The starting design is a nanobody (VHH) modelled against a LytTR family transcriptional regulator from Chitinophagaceae, possibly a single domain of that protein. It meets the target through CDR2, CDR3 and part of its framework. Every structure and outcome here is computed, and none has been checked by experiment.

Target sequence: MNLIHIPTNKGVKVVMPQNIIRIEASSSYCKVYFDNEYPLTVAKILHWFEEKLSDDFFYRIHRTHLVNRHFISEVSADYKLTLLNGEQFQVSKRKKNMFRSKVA

Starting nanobody: EVQLQASGGGLVQPGGSLRLSCAASGIISSINAVSWYRQAPGKQREVVATIMSSGTTYYQDSVEGRFTISRDMAKNTVYLQMNSLKPEDTAVYFCNARDLGGRGVEYWGQGTQVTVSS

Predicted structure:
């Protein structure tokens, strides 16, 4: 699996994508959430992460969210996701068709 | 390539305890997460607890404080200690192992029945 080089104000953080749970867009930045570390705030838009990360591993479920598919533990009939860490997210109506084709 | 054997289910009264075991064999070095799922009759399978290779654990809200997931790395076995059991915990319990760094391969064990009734 290819490493991702994330620019930060302290330099470049090199990350294994498998350690990323999800990425959340907020205003002009993203927060990158990890299994066993504090979240990382990055001055990049969500699309930047979509270009760097494999769409086989990371699914855009919402305008503001990318989720690591391998952390998804449950998907309800109405496309509410439960992650391995218990967090829950609703797949947006616009993303349901693409999401369905990837999880089938 | 990886085989999981779940055991330890049974019949127990409310308030009782059981310990489930999930023994892994085969090529297990790539496994990053082991989870217990349960499925009650007529319901969808749901995740109950997960232990990551990092040691981090996660629990469904309804079992937190009552269930404890742990592992014995020497025996390649993951346990689910279930205390203060309630009738709503009645289900078939399955263990699941995931390779989070590979092609996303999942492995499932056979189910073990847990029945909580007075």
């Amino acid at each position: 699996m290819n490493l991702i080089h994330i620019p930060t104000n302290k330099g470049v953080k090199v990350v294994m994508p498998q350690n990323i749970i999800r990425i959340e867009a907020s205003s002009s930045y993203c927060k990158v959430y990890f299994d066993n570390e504090y979240p990382l705030t990055v001055a990049k838009i969500l699309h930047w992460f979509e270009e760097k990360l494999s769409d086989d591993f990371f699914y855009r479920i919402h305008r503001t969210h990318l989720v690591n598919r391998h952390f998804i533990s449950e998907v309800s009939a109405d496309y509410k996701l439960t992650l391995l860490n218990g967090e829950q997210f609703q797949v947006s109506k616009r993303k349901k068709n693409m999401f369905r084709s990837k999880v089938a | 390539e990886v085989q999981l054997q779940a055991s330890g289910g049974g019949l127990v009264q409310p308030g009782g305890s059981l310990r489930l075991s999930c023994a892994a064999s085969g090529i297990i070095s790539s496994i990053n997460a082991v989870s217990w799922y349960r499925q009650a009759p007529g319901k969808q399978r749901e995740v109950v607890a997960t232990i990551m290779s990092s040691g981090t654990t996660y629990y469904q809200d309804s079992v937190e404080g009552r269930f404890t997931i742990s592992r014995d790395m020497a025996k390649n076995t993951v346990y689910l200690q279930m205390n203060s059991l309630k009738p709503e915990d009645t289900a078939v319990y399955f263990c699941n192992a995931r390779d989070l760094g590979g092609r996303g391969v999942e492995y499932w064990g056979q189910g073990t029945q847990v029945t909580v009734s007075s």

Numbering runs sequentially along each chain and follows no antibody scheme. In CDR3, the binder's Arg98 hydrogen-bonds to the backbone of target His70 and Ile72 and rests against Leu84, while its Leu100 lies on target His70 and Phe71. In CDR2, Thr50 touches target Leu84, Met52 lies against Asp35 and Phe71, Ser54 hydrogen-bonds to Asp35, and Tyr58 covers Leu84 and Asn85. Framework Val47 sits along target Ser73 and Glu74, with a backbone hydrogen bond to the latter, and the binder's Glu46 brings a like charge close to that glutamate. This design is the current lead, the one on which edits are made and against which they are compared.

Introduced into CDR2, threonine 56 to asparagine is a neutral change for predicted binding. The threonine only grazes target Asp35 and Asn36, whereas the asparagine hydrogen-bonds to the Asp35 backbone. A bond at the rim of an interface competes with water, which may be why it brings no clear gain. The lead keeps Thr56.

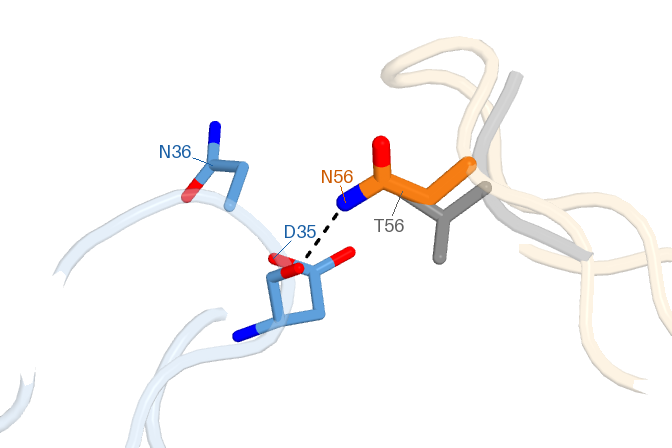
Threonine 56 to asparagine beside target Asp35 and Asn36, with the old side chain in gray, the new one in orange and target residues in blue. The close-ups each come from a single predicted structure, whose polar contacts are dashed; the text goes by what most predictions agree on, which may be fewer bonds.

What methionine 52 to alanine does to predicted binding is weaken it. In the lead, this CDR2 methionine reaches target Asp35 and the ring of Phe71; with alanine, the complex cannot be modelled reliably. A methyl group probably falls short of the surface that the long, flexible side chain covers. Met52 stays.

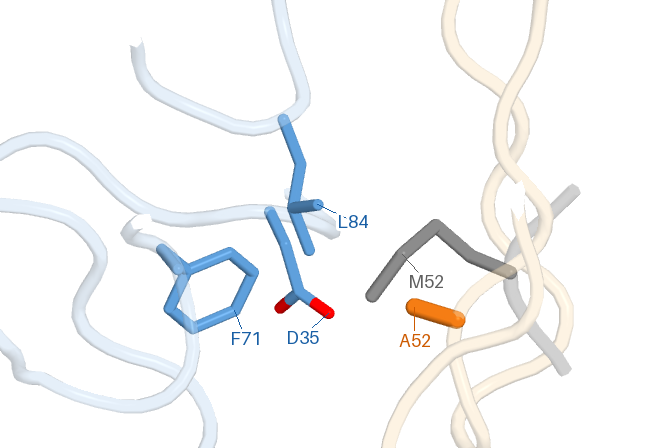
Methionine 52 to alanine, with target Asp35, Phe71 and Leu84.

The arginine 98 to glutamine variant, in CDR3, is one to drop, as it is predicted to bind worse. Arginine hydrogen-bonds to the backbone of target His70 and Ile72 while leaning on Leu84. The variant has no dependable placement, so its contacts are unknown. Glutamine can donate hydrogen bonds, but it is shorter and uncharged, and may not span the same gap.

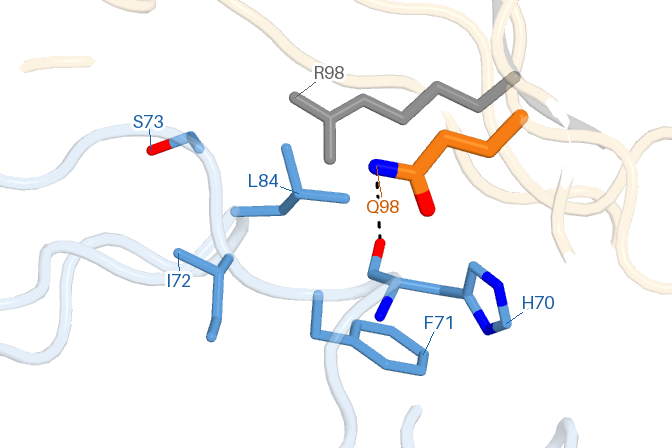
Arginine 98 to glutamine, with target His70 through Ser73 and Leu84.

At the same position, arginine 98 to methionine is a setback for modelled binding, and the binder's position on the target becomes uncertain. Methionine could mimic the hydrocarbon stem that lies against target Leu84, but it has no donor for the backbone of His70 and Ile72. Nonpolar contact alone seems insufficient, and the edit is set aside.

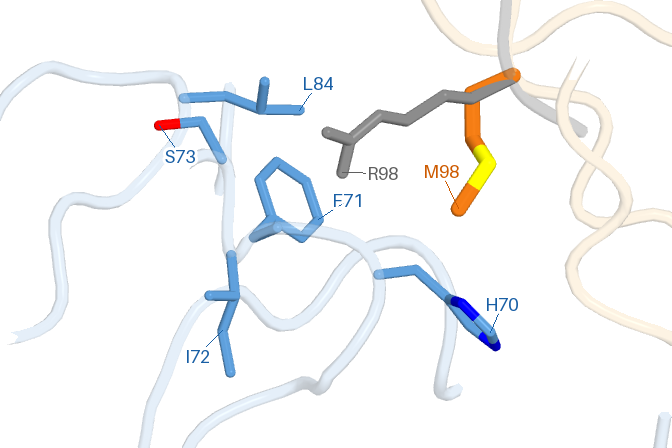
Arginine 98 to methionine, laid onto the earlier design's pose, with target His70 through Ser73 and Leu84.

Changing tyrosine 58 to isoleucine in CDR2 weakens predicted binding. The tyrosine lies across target Leu84 and Asn85, and the isoleucine variant finds no convincing fit. Although isoleucine might seem a natural partner for a leucine, it branches right next to the main chain and may be awkward in this space. The lead is unchanged.

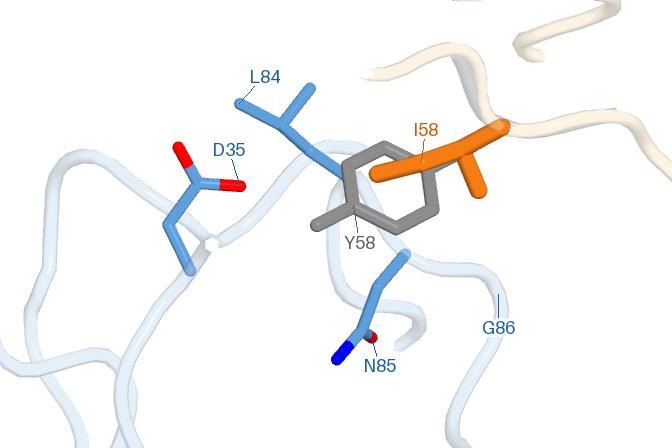
Tyrosine 58 to isoleucine, laid onto the earlier design's pose, with target Asp35, Leu84, Asn85 and Gly86.

The tyrosine 58 to arginine variant is also dropped, with worse computed binding. The ring's contact with target Leu84 and Asn85 gives way to a model too uncertain to read. A long, charged side chain may be hard to settle against these uncharged residues.

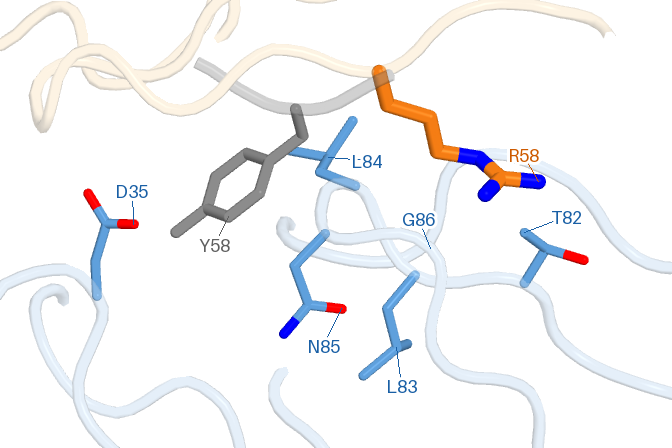
Tyrosine 58 to arginine, with target Asp35 and Thr82 through Gly86.

Introduced into the lead, tyrosine 58 to aspartate sets predicted binding back, again without a trustworthy arrangement of the two chains. A carboxylate beside target Leu84 and Asn85 would have to shed water and could not donate a hydrogen bond to nearby backbone oxygens, a plausible cost. The edit is not kept.

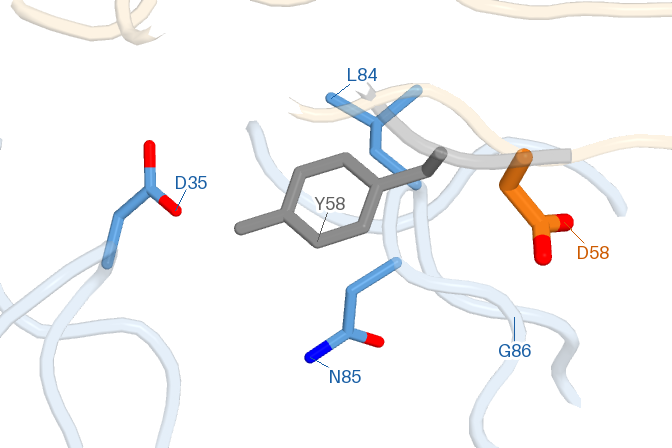
Tyrosine 58 to aspartate, with target Asp35, Leu84, Asn85 and Gly86.

The computed effect of threonine 50 to phenylalanine, in CDR2, is to weaken binding. Threonine already touches target Leu84, and the variant cannot be placed with any certainty. The likely difficulty is room, since a rigid ring is much larger than the side chain it replaces. Thr50 remains.

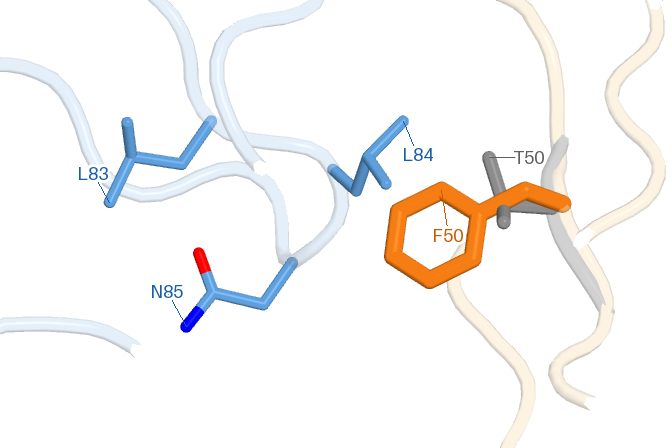
Threonine 50 to phenylalanine, laid onto the earlier design's pose, with target Leu83, Leu84 and Asn85.

The glycine 101 to serine variant shows no gain and no loss in predicted binding. This CDR3 glycine brushes target Met1, Gln18 and Phe57, and serine keeps only a faint touch on Gln18. The position appears peripheral enough to tolerate a small side chain without profiting from it. The lead retains glycine.

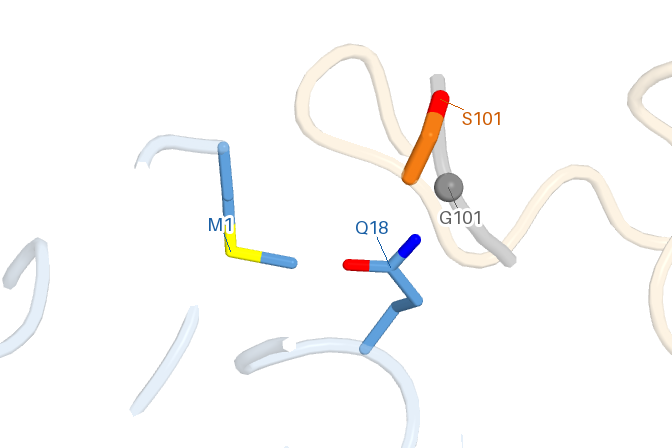
Glycine 101 to serine, with target Met1 and Gln18.

Back in CDR2, threonine 56 to methionine is a setback for predicted binding. The threonine's light contact with target Asp35 and Asn36 hardly explains why the variant loses a well-defined binding mode. Since asparagine is tolerated, this polar edge may suit short polar groups better than a long greasy one. The edit is discarded.

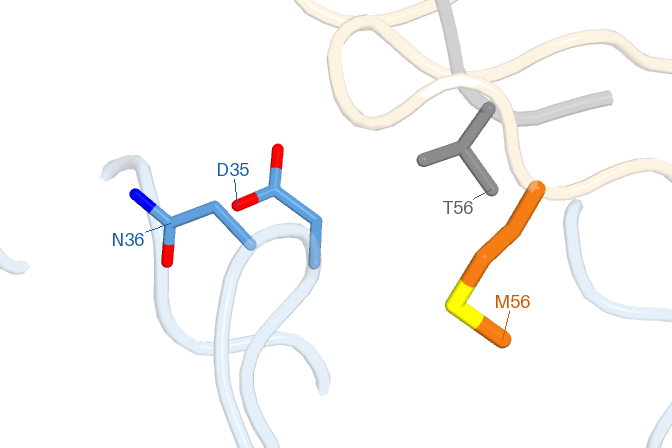
Threonine 56 to methionine, with target Asp35 and Asn36.

What arginine 98 to lysine does to modelled binding is weaken it. The positive charge survives, yet the complex is no longer reliably defined. Lysine ends in a single amino group, whereas arginine's broad, flat guanidinium can reach the backbone of both target His70 and Ile72. That geometry appears to matter beyond charge, and Arg98 stays.

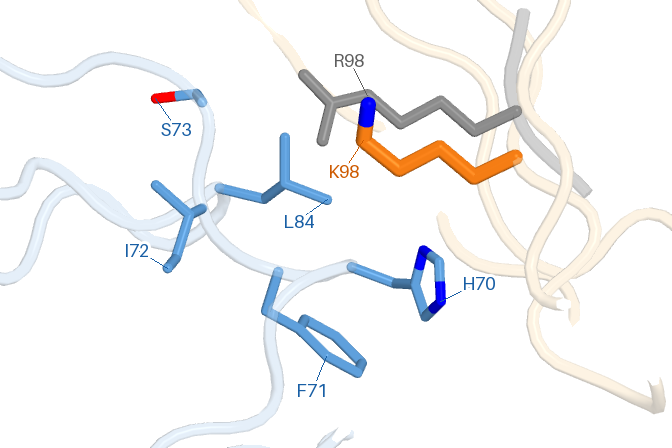
Arginine 98 to lysine, with target His70 through Ser73 and Leu84.

The tyrosine 58 to serine variant is a keeper, predicted to bind the target better. Where the ring lay on target Leu84 and Asn85, serine hydrogen-bonds to the Leu84 backbone and still touches Asn85. The binder's Met52 also gains contact with Leu84. A small, unbranched donor may let CDR2 settle against this loop in a way that isoleucine, arginine and aspartate do not. The Ser58 design becomes the current lead.

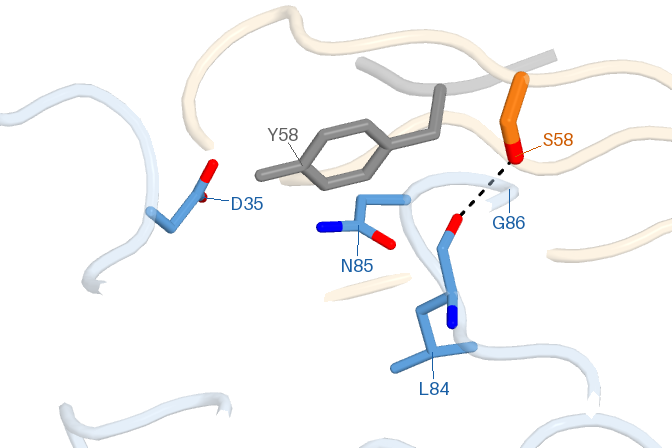
Tyrosine 58 to serine, with target Asp35, Leu84, Asn85 and Gly86.

Introduced into this new lead, threonine 50 to alanine is a large setback for predicted binding. Threonine rests on target Leu84, and the trimmed variant has no credible placement. With phenylalanine also unfavorable, the position seems to need a close match in size, although the lost hydroxyl could matter too. Thr50 is retained.

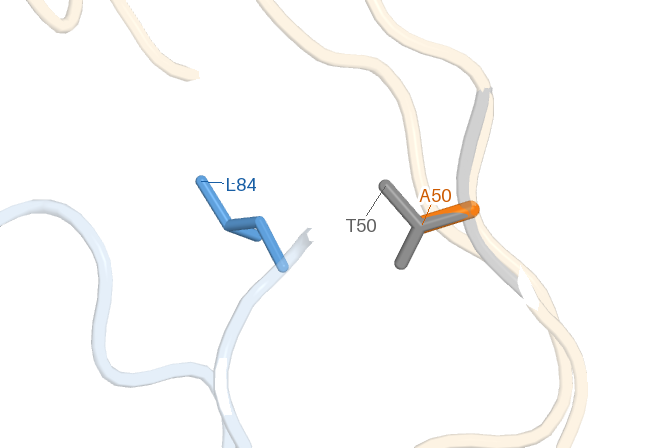
Threonine 50 to alanine, laid onto the earlier design's pose, with target Leu84.

Changing glycine 104 to serine in CDR3 leaves computed binding about as it is. Glycine only skims target His70, and serine makes fuller contact with it. The added surface is presumably too small to count for much, so the lead does not change.

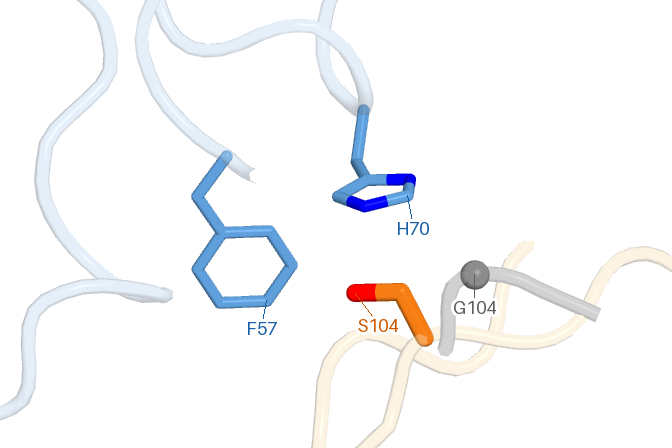
Glycine 104 to serine, with target Phe57 and His70.

The arginine 98 to phenylalanine variant is dropped, with far worse predicted binding and no dependable model of the complex. A ring is flat like a guanidinium, but it cannot donate hydrogen bonds to the backbone of target His70 and Ile72. Taken with glutamine, methionine and lysine, this suggests that the site needs arginine's reach and donors together.

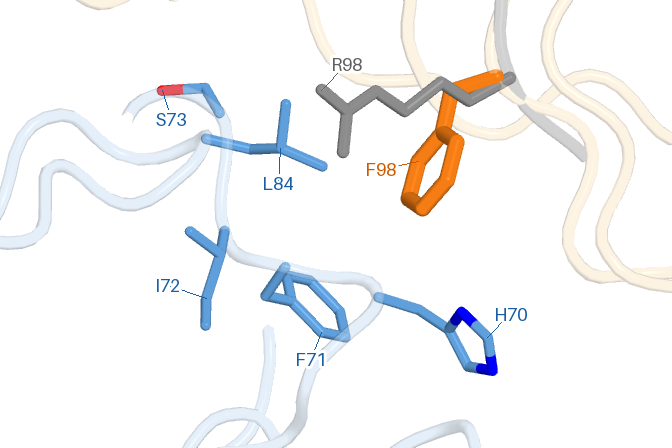
Arginine 98 to phenylalanine, laid onto the earlier design's pose, with target His70 through Ser73 and Leu84.

Introduced into CDR3, glycine 104 to phenylalanine is an improvement for predicted binding. In place of a glancing touch on target His70, the ring nestles against Gln18, Phe57 and His70. It probably fills a partly aromatic patch that serine is too small to cover. The current lead now carries Ser58 and Phe104.

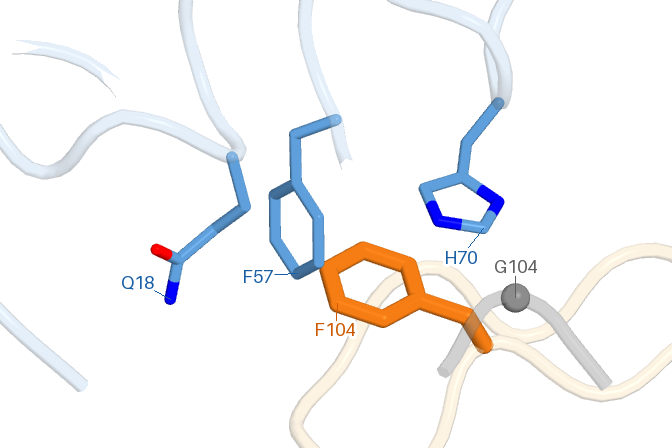
Glycine 104 to phenylalanine, with target Gln18, Phe57 and His70.

What asparagine 32 to tyrosine does to predicted binding is strengthen it. This CDR1 asparagine has no consistent contact with the target, whereas tyrosine hydrogen-bonds to the His70 backbone and lies against Phe71 and Leu84. The binder's Leu100 meanwhile leaves target His70 and Phe71 for Gln18. A ring tipped with a hydroxyl seems well matched to nonpolar side chains next to an accessible backbone. Tyr32 joins Ser58 and Phe104 in the current lead.

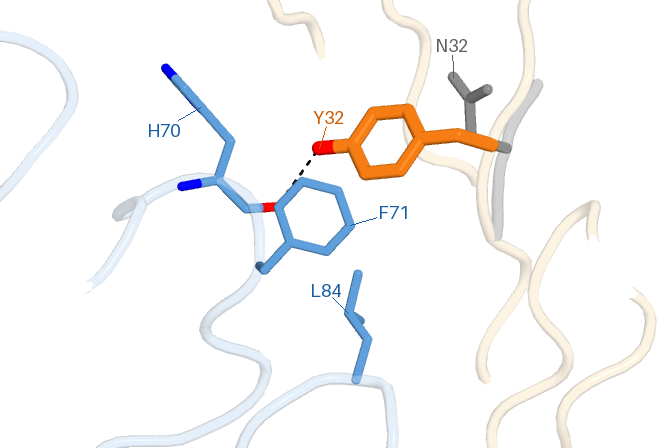
Asparagine 32 to tyrosine, with target His70, Phe71 and Leu84.

The serine 58 to threonine variant in CDR2 is one to drop, as it is predicted to bind far worse. Threonine keeps the hydrogen bond to the target's Leu84 backbone and the contact with Asn85, and it also touches Gly86, so the contacts do not explain the loss. It shares isoleucine's branching near the main chain, which hints at crowding without establishing it. Ser58 stays.

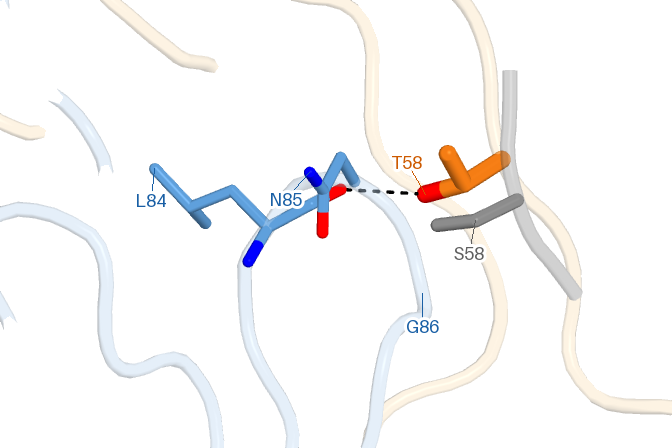
Serine 58 to threonine, with target Leu84, Asn85 and Gly86.

The best design overall combines tyrosine 58 to serine, glycine 104 to phenylalanine and asparagine 32 to tyrosine. Its predicted binding is far better than that of the start, though the modelled interface is only moderately certain. In that model, the binder's Ala33 also touches target Leu84, and its framework Tyr37 hydrogen-bonds to the Ser73 backbone.

Final nanobody: EVQLQASGGGLVQPGGSLRLSCAASGIISSIYAVSWYRQAPGKQREVVATIMSSGTTSYQDSVEGRFTISRDMAKNTVYLQMNSLKPEDTAVYFCNARDLGGRFVEYWGQGTQVTVSS

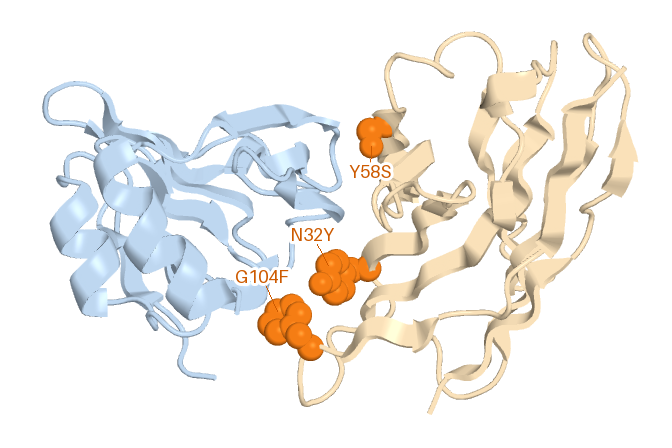
The whole final complex, with the target in pale blue, the binder in pale orange and the side chains that differ from the start as orange spheres.

On this target, the predictions favor a binder that surrounds Leu84 and Phe71 with well-fitted side chains while hydrogen-bonding to the backbone at His70, Ile72 and Leu84. On the binder, that means arginine at 98 to bridge target His70 and Ile72, and tyrosine at 32 to pair a backbone bond with nonpolar contact. Position 104 favors an aromatic ring against target Gln18, Phe57 and His70. In CDR2, the preferences are a modest-sized threonine at 50, the reach of methionine at 52 and a small, unbranched serine at 58. The binder's Val47 and Ser54 keep their hydrogen bonds to target Glu74 and Asp35, but their importance is untested.

The predictions argue against replacing the binder's Arg98, even with lysine, against shortening Met52, and against swapping Thr50 for something much larger or smaller. They also disfavor charged or beta-branched side chains at 58 and a long nonpolar one at 56. Small polar edits at 56, 101 and 104 make little computed difference, so an extra contact or hydrogen bond is not in itself a sign of a better design.